Shaping a nanobody against a DUF559 protein

A tryptophan on one of the target's helices marks this binding site, its broad indole ring set among acidic and basic side chains. The target is a DUF559 domain-containing protein from a Planctomycetia bacterium, and the binder is a nanobody.

Target sequence: MKYSKLPRPPKSACQLARNLRNNMTESEWKLWGHIRRKQLGVRFKRQVPIGNYIVDFFALEIGLVVEVDGSQHFSEKGEQKDKIRSNFLQDYGIKIARYANLEIFENIDGVVKDLVQIVNNMRTNEKSSPKLGRI

Starting nanobody: QVQLVESGGGLVQVGGSLRLSCVVSGSVSNVQYVGWYRQAPGKRREMVADIFRSGKIYYAGSVKGRFTISRDNAKKTSYLQMNNVKPEDTGVYYCRLFTEDSYWGQGTQVTVSS

Backbone model:
């Protein structure tokens, strides 16, 4: 299913995204090293503004956001903000895959396997022809 | 031209030890992490260990407590000390240097025999 046309980000969000691309966390760098250059079969961009939010990685082709989360998932306030953000993205038809830092650091192969499955499933739903598989 | 050359592979008995080295030649900047990966025949290349720019180190669960990664920045070398090796540790070991591009060595074979 196609996702909705995304809102135009303000200039301030675009500038922050540029700064974040130069200051990514170690877990973000590690994941980027495994998804860049269509390693999973689709092109990802990093630190992408969508409305007032900046997502870690975004595959525009299929409407997939991938995010790496720190300890903020372990507080109620962090969970509330994550839910508001997730609802915003989901309202546009964007799918979100979220992984903890420890999964990235200690089980990157499992993360990549999971993401390959997600990408393949999403590509199959968008094509009228047989699935080509990942590259 | 950046080149990574692994060495130290070979035959090792179950429960034994082996030390791998990876020497980086050429100029490279903005290294984000240095890692060791391995590939058994017919399997995907899998992560073994990483050292990040901060000095933080992470291991795959299957090697934690048995393997130790280290580096010598002056010699542009990373090391993987493999202790208490098991048959499932058999494979080709690659070092990786990630800057935004990935640089890989050609690999060194490790064979664990009982």
């Amino acid at each position: 299913m196609k996702y909705s046309k995304l809102p135009r980000p303000p200039k301030s969000a675009c500038q922050l995204a540029r700064n974040l691309r130069n200051n990514m966390t170690e877990s973000e760098w590690k994941l980027w090293g495994h998804i860049r250059r269509k390693q999973l079969g689709v092109r990802f961009k990093r630190q992408v503004p969508i409305g007032n939010y900046i997502v870690d990685f975004f595959a525009l082709e299929i409407g997939l956001v991938v995010e790496v989360d720190g300890s903020q998932h372990f507080s109620e306030k962090g969970e509330q903000k994550d839910k508001i953000r997730s609802n915003f993205l989901q309202d546009y038809g964007i799918k979100i895959a979220r992984y903890a830092n420890l999964e990235i650091f200690e089980n990157i192969d499992g993360v990549v396997k999971d993401l390959v499955q997600i990408v393949n499933n999403m590509r199959t739903n968008e094509k009228s022809s047989p699935k080509l598989g990942r590259i | 031209q950046v080149q990574l050359v692994e060495s130290g592979g070979g035959l090792v008995q179950v429960g034994g030890s082996l030390r791998l080295s990876c020497v980086v030649s050429g100029s490279v900047s903005n290294v984000q992490y240095v890692g060791w990966y391995r590939q058994a025949p017919g399997k995907r290349r899998e992560m073994v260990a990483d050292i990040f720019r901060s000095g933080k180190i992470y291991y795959a669960g299957s090697v934690k407590g048995r393997f130790t990664i280290s580096r010598d920045n002056a010699k542009k070398t990373s090391y993987l000390q493999m202790n208490n090796v098991k048959p499932e540790d058999t494979g080709v070991y690659y070092c990786r240097l990630f800057t935004e591009d990935s640089y890989w060595g050609q690999g060194t074979q490790v064979t664990v025999s009982s």

Numbering runs sequentially along each chain and follows no antibody scheme. The tryptophan is target Trp29. The site's other helical residues include Glu26, Lys30, Trp32, Gly33, His34, Phe105 and Glu106, while Arg36 and Arg37 lie in a loop. Each step mutates the working design, the best nanobody so far, and is judged against it. Every structure and outcome here is a computed prediction, not a laboratory measurement.

We begin with p.Gln32Ile/p.Phe52Leu, in CDR1 and CDR2, and predicted affinity decreases sharply. In the starting design, binder Gln32 hydrogen-bonds to target Trp29 and rests against it, while binder Phe52 lies against target Glu26, Lys30 and Phe105. The variant gives up an amide and an aromatic ring, but it cannot be placed reliably on the target, and this step cannot separate the two losses.

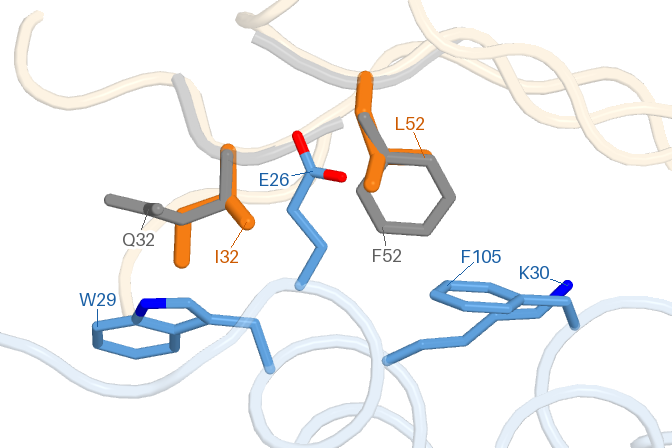
The p.Gln32Ile/p.Phe52Leu variant is overlaid on the earlier pose, with old side chains gray, new ones orange, and target Glu26, Trp29, Lys30 and Phe105 blue. Each close-up shows one of several predicted models, with close polar atoms joined by dashes; the text follows the consensus of the predictions, so the two can differ.

Taken alone, p.Phe52Leu is predicted to diminish binding greatly, again leaving the binding mode uncertain. This mutation is therefore enough to do the damage. Leucine is still hydrophobic, so the pocket probably needs the size and flat shape of a ring to span target Phe105 and the carbon stems of Glu26 and Lys30.

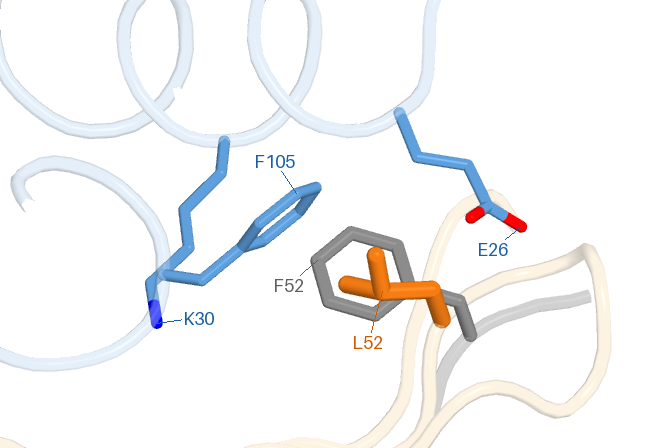
The p.Phe52Leu variant is overlaid on the earlier pose beside target Glu26, Lys30 and Phe105.

With p.Tyr33Asn/p.Phe52Val, predicted affinity decreases steeply. Binder Tyr33, in CDR1, and Phe52 both lean on target Lys30, and the smaller replacements yield no trustworthy complex. Lost aromatic packing is a plausible cause, though the share of each mutation is unknown. The starting nanobody remains the working design.

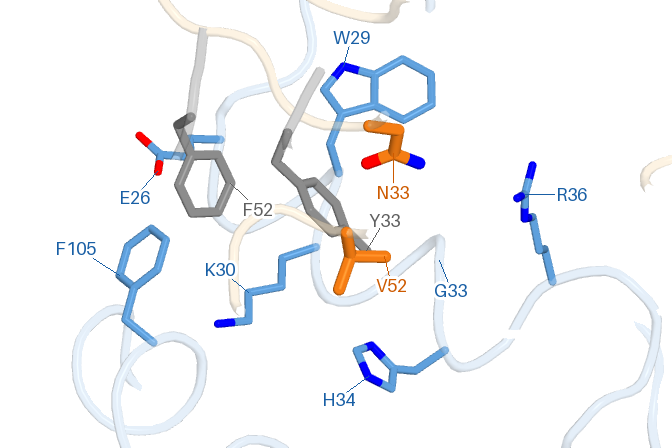
The p.Tyr33Asn/p.Phe52Val mutations appear with target residues including Glu26, Trp29, Lys30 and Phe105.

The CDR2 mutation p.Lys56Asn is predicted to boost binding. The lysine only grazes target Glu26, whereas asparagine hydrogen-bonds to it, although binder Ser54 loses its backbone hydrogen bond to the same glutamate. A short, well-placed amide seems more useful here than a long, flexible chain of complementary charge. Asn56 joins the working design.

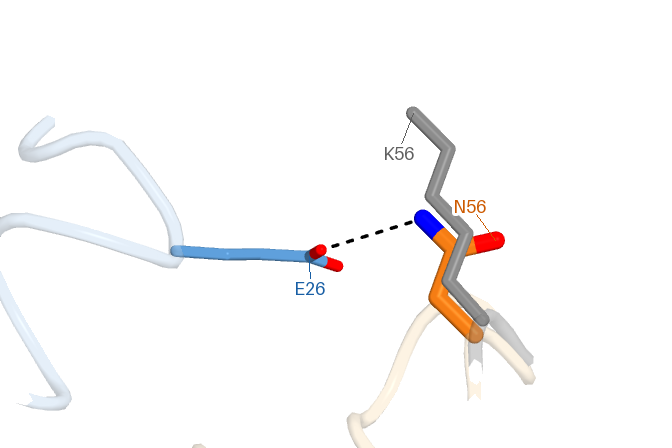
The p.Lys56Asn mutation is shown beside target Glu26.

Moving to CDR3 with p.Phe98Met/p.Ser102Asp, predicted affinity increases. In the working design, binder Phe98 covers target Trp32, Gly33 and Arg36, and the more flexible methionine reaches Trp29 as well. Binder Ser102 brushes target Arg36, and aspartate brushes both Arg36 and Arg37, bringing negative charge toward this basic loop. Nearby, binder Thr99 gains a backbone hydrogen bond to target Arg36, while binder Glu100 leaves target Trp29 and binder Asp101 loses its salt bridge to Arg36. Either mutation or both could account for the gain, and both are carried forward.

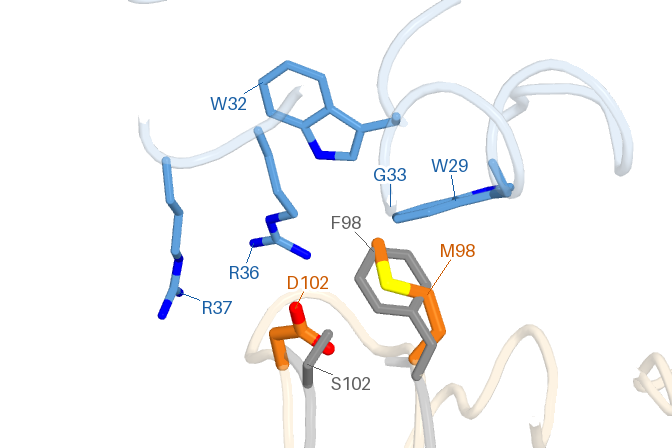
The p.Phe98Met/p.Ser102Asp mutations are drawn with target Trp29, Trp32, Gly33, Arg36 and Arg37.

Next, p.Asp102His is predicted to diminish binding severely. Histidine keeps none of the aspartate's light contact with the target arginines, and the nanobody shifts position. Binder Met98 loses its packing on target Arg36, binder Thr99 its backbone bond to that residue, and binder Gln32 its hydrogen bond to target Trp29. Charges attract at a distance, so the aspartate may matter more than its faint contacts suggest. Asp102 stays.

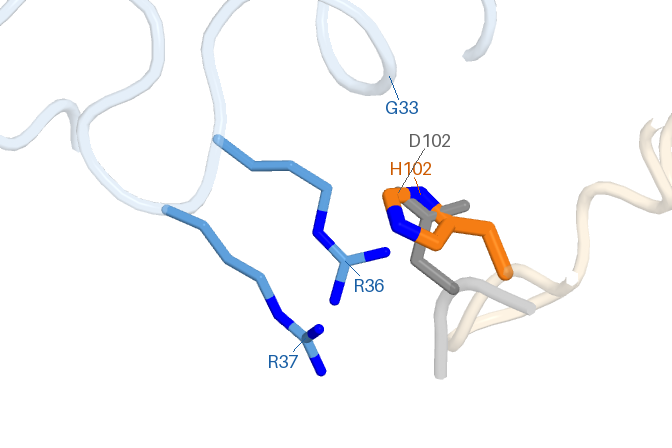
The p.Asp102His mutation is shown with target Gly33, Arg36 and Arg37.

For p.Ile57Ala, in CDR2, predicted affinity increases. Neither side chain touches the target consistently, so direct contacts do not explain the result. Elsewhere, binder Asp50 now packs against target Lys30 and binder Tyr58 hydrogen-bonds to target Glu26, although binder Arg96 comes close to the like charge of target Arg36. The smaller residue may let its neighbours settle differently. Ala57 is kept, and in this working design binder Asp102 forms a salt bridge with target Arg36.

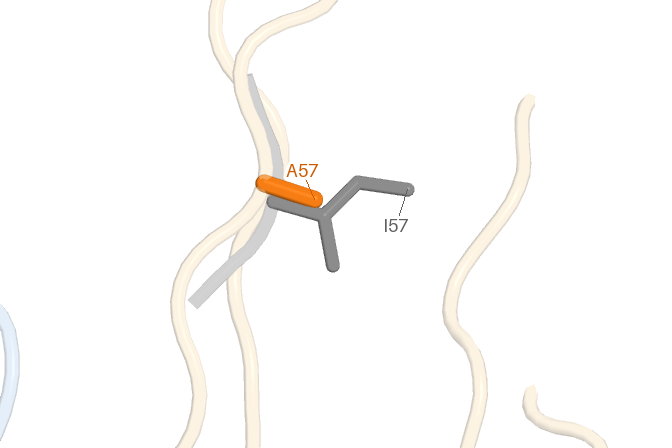
The p.Ile57Ala mutation is shown with no target residue near enough to draw.

The CDR3 pair p.Thr99Gln/p.Asp102Gln is predicted to diminish binding greatly. Both original residues engage target Arg36, Thr99 through a backbone hydrogen bond and Asp102 through its salt bridge. The variant's placement is too uncertain to read new contacts from. Losing the charge is a likely contributor, but the effect at position 99 is not isolated, and neither mutation is kept.

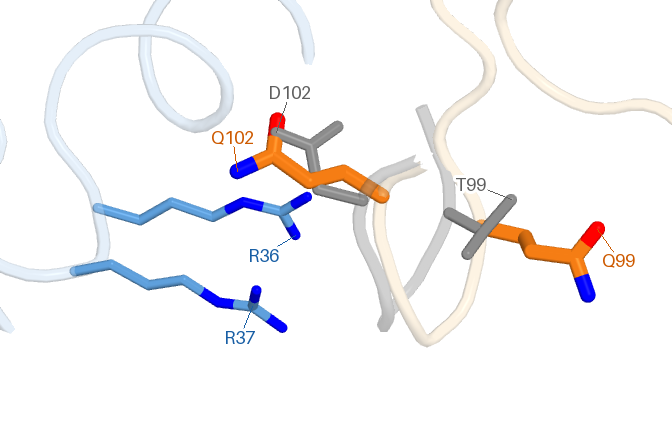
The p.Thr99Gln/p.Asp102Gln variant is overlaid on the earlier pose beside target Arg36 and Arg37.

When p.Tyr59Ser is made in CDR2, predicted affinity decreases sharply. The tyrosine merely skims target Phe105 and Glu106, and serine makes no lasting contact. Farther away, binder Gln32 loses its hydrogen bond to target Trp29 and binder Met98 comes off target Trp32. The local contacts hardly explain so large a drop, so Tyr59, which is retained, may support the nanobody's own structure.

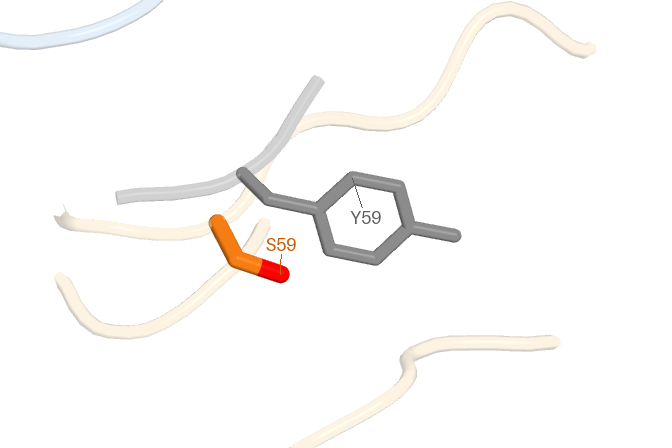
The p.Tyr59Ser mutation appears without target residues, as none lies close enough.

Back in CDR3, p.Met98Glu is predicted to diminish binding drastically. Methionine lies across target Trp29, Trp32, Gly33 and Arg36, whereas glutamate gives no dependable model of the complex. Even with an arginine nearby, stripping water from a carboxylate to set it against tryptophans is probably too costly. Met98 remains.

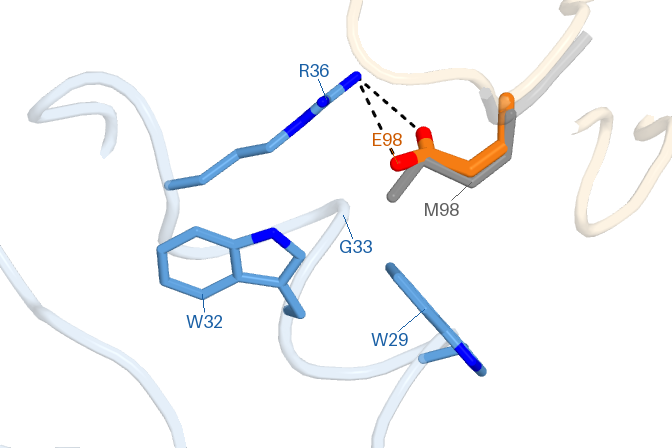
The p.Met98Glu mutation is drawn among target Trp29, Trp32, Gly33 and Arg36.

With p.Asp102Gln on its own, predicted affinity decreases greatly. The salt bridge to target Arg36 gives way to glancing contacts with Gly33, Arg36 and Arg37. Binder Tyr58 also loses its hydrogen bond to target Glu26, and binder Met98 its contact with target Trp32. Glutamine and histidine can both form hydrogen bonds, yet neither substitutes for aspartate, which points to negative charge as the useful property. The working design keeps Asp102.

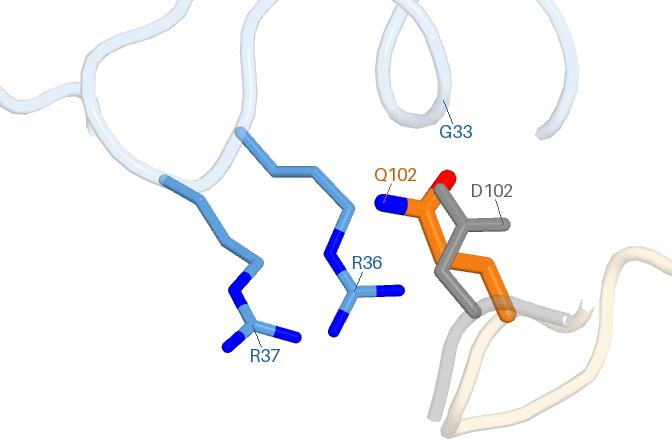
The p.Asp102Gln mutation appears beside target Gly33, Arg36 and Arg37.

In CDR1, p.Tyr33Thr is predicted to diminish binding strongly. Tyrosine rests on target Lys30, but threonine has no stable contact with the target. Binder Arg96 and Met98 both lose packing on target Gly33, and Met98 also leaves Trp32. The ring probably covers the lysine's carbon chain and helps seat CDR3, a reading that also fits the earlier asparagine variant. Tyr33 stays.

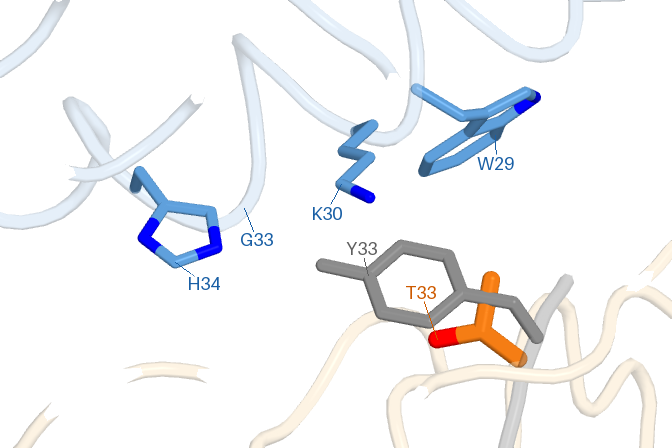
The p.Tyr33Thr mutation is shown with target Trp29, Lys30, Gly33 and His34.

The CDR3 step p.Glu100Asp leaves predicted affinity essentially unchanged. Both residues make backbone hydrogen bonds to target Arg36 and Arg37. With those bonds and the charge preserved, side-chain length appears to matter little. The working design retains Glu100.

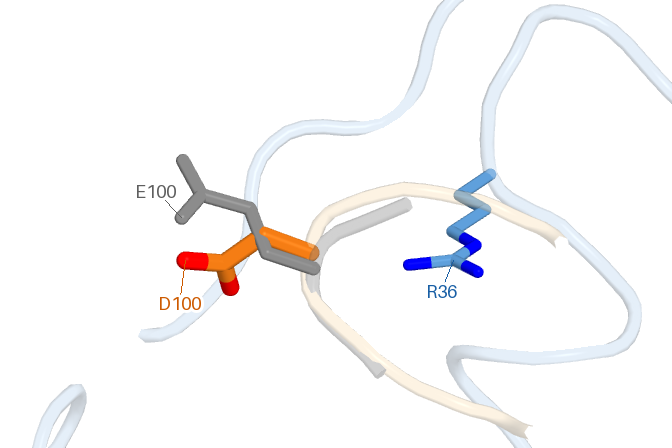
The p.Glu100Asp mutation is drawn next to target Arg36.

After p.Gln32Tyr, in CDR1, predicted affinity holds about steady. Tyrosine still lies against target Trp29 but lacks glutamine's hydrogen bond. New packing of binder Tyr33 on target Trp29, and of binder Met47 on target His34, may offset that loss. Gln32 is retained.

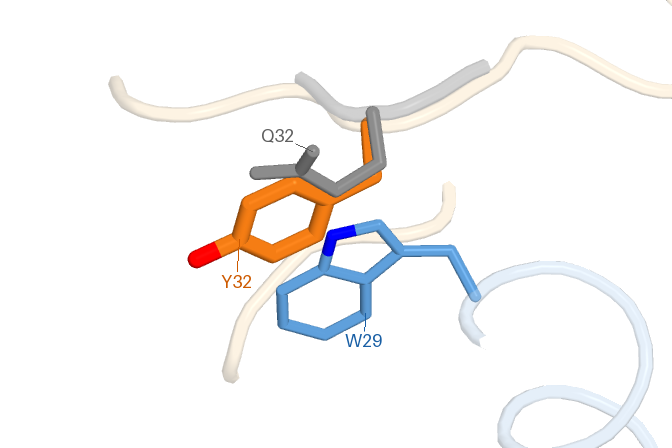
The p.Gln32Tyr mutation is shown beside target Trp29.

Combining CDR1 and CDR2 mutations, p.Gln32Val/p.Phe52Met is predicted to diminish binding. Valine touches target Trp29 without a hydrogen bond, and methionine reaches target Glu26 and Phe105 but misses Lys30. Binder Asn56 and Tyr58 lose their hydrogen bonds to target Glu26, while binder Ser54 regains its backbone bond. Methionine may be a partial stand-in for the ring, though the two mutations cannot be disentangled. Neither is adopted.

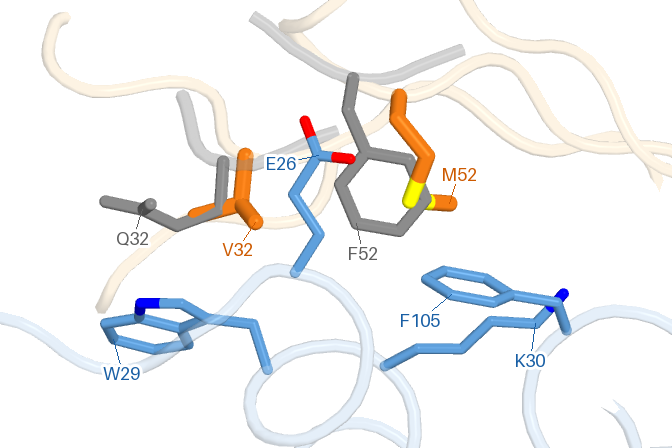
The p.Gln32Val/p.Phe52Met mutations appear with target Glu26, Trp29, Lys30 and Phe105.

The best design overall carries p.Lys56Asn/p.Ile57Ala/p.Phe98Met/p.Ser102Asp. Its interface is modelled with confidence, and its predicted affinity is far above that of the starting nanobody.

Final nanobody: QVQLVESGGGLVQVGGSLRLSCVVSGSVSNVQYVGWYRQAPGKRREMVADIFRSGNAYYAGSVKGRFTISRDNAKKTSYLQMNNVKPEDTGVYYCRLMTEDDYWGQGTQVTVSS

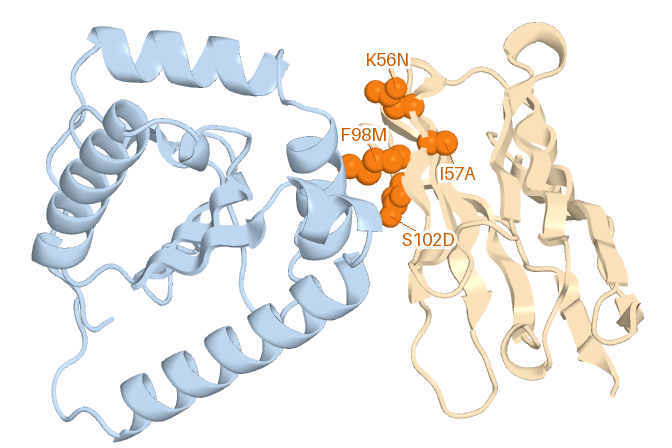
The whole final complex shows the target in pale blue and the binder in pale orange, with side chains that differ from the start as orange spheres.

Against this target, the predictions favor aromatic rings at binder positions 33 and 52, around target Lys30, with binder Asp50 pairing with its charge. They favor neutral hydrogen-bond donors at binder positions 54, 56 and 58, facing target Glu26, and a small residue at 57. In CDR3 they favor a nonpolar side chain such as methionine at 98, against the target tryptophans, and aspartate at 102, which joins binder Asp101 in meeting the two target arginines. The framework contacts of binder Tyr37, Met47 and Lys64 persist but are untested. Binder position 32 tolerates tyrosine and position 100 tolerates aspartate. The changes to avoid, by these predictions, are replacing the rings at 33, 52 or 59 with smaller side chains, putting an acid at 98, and removing the negative charge at 102.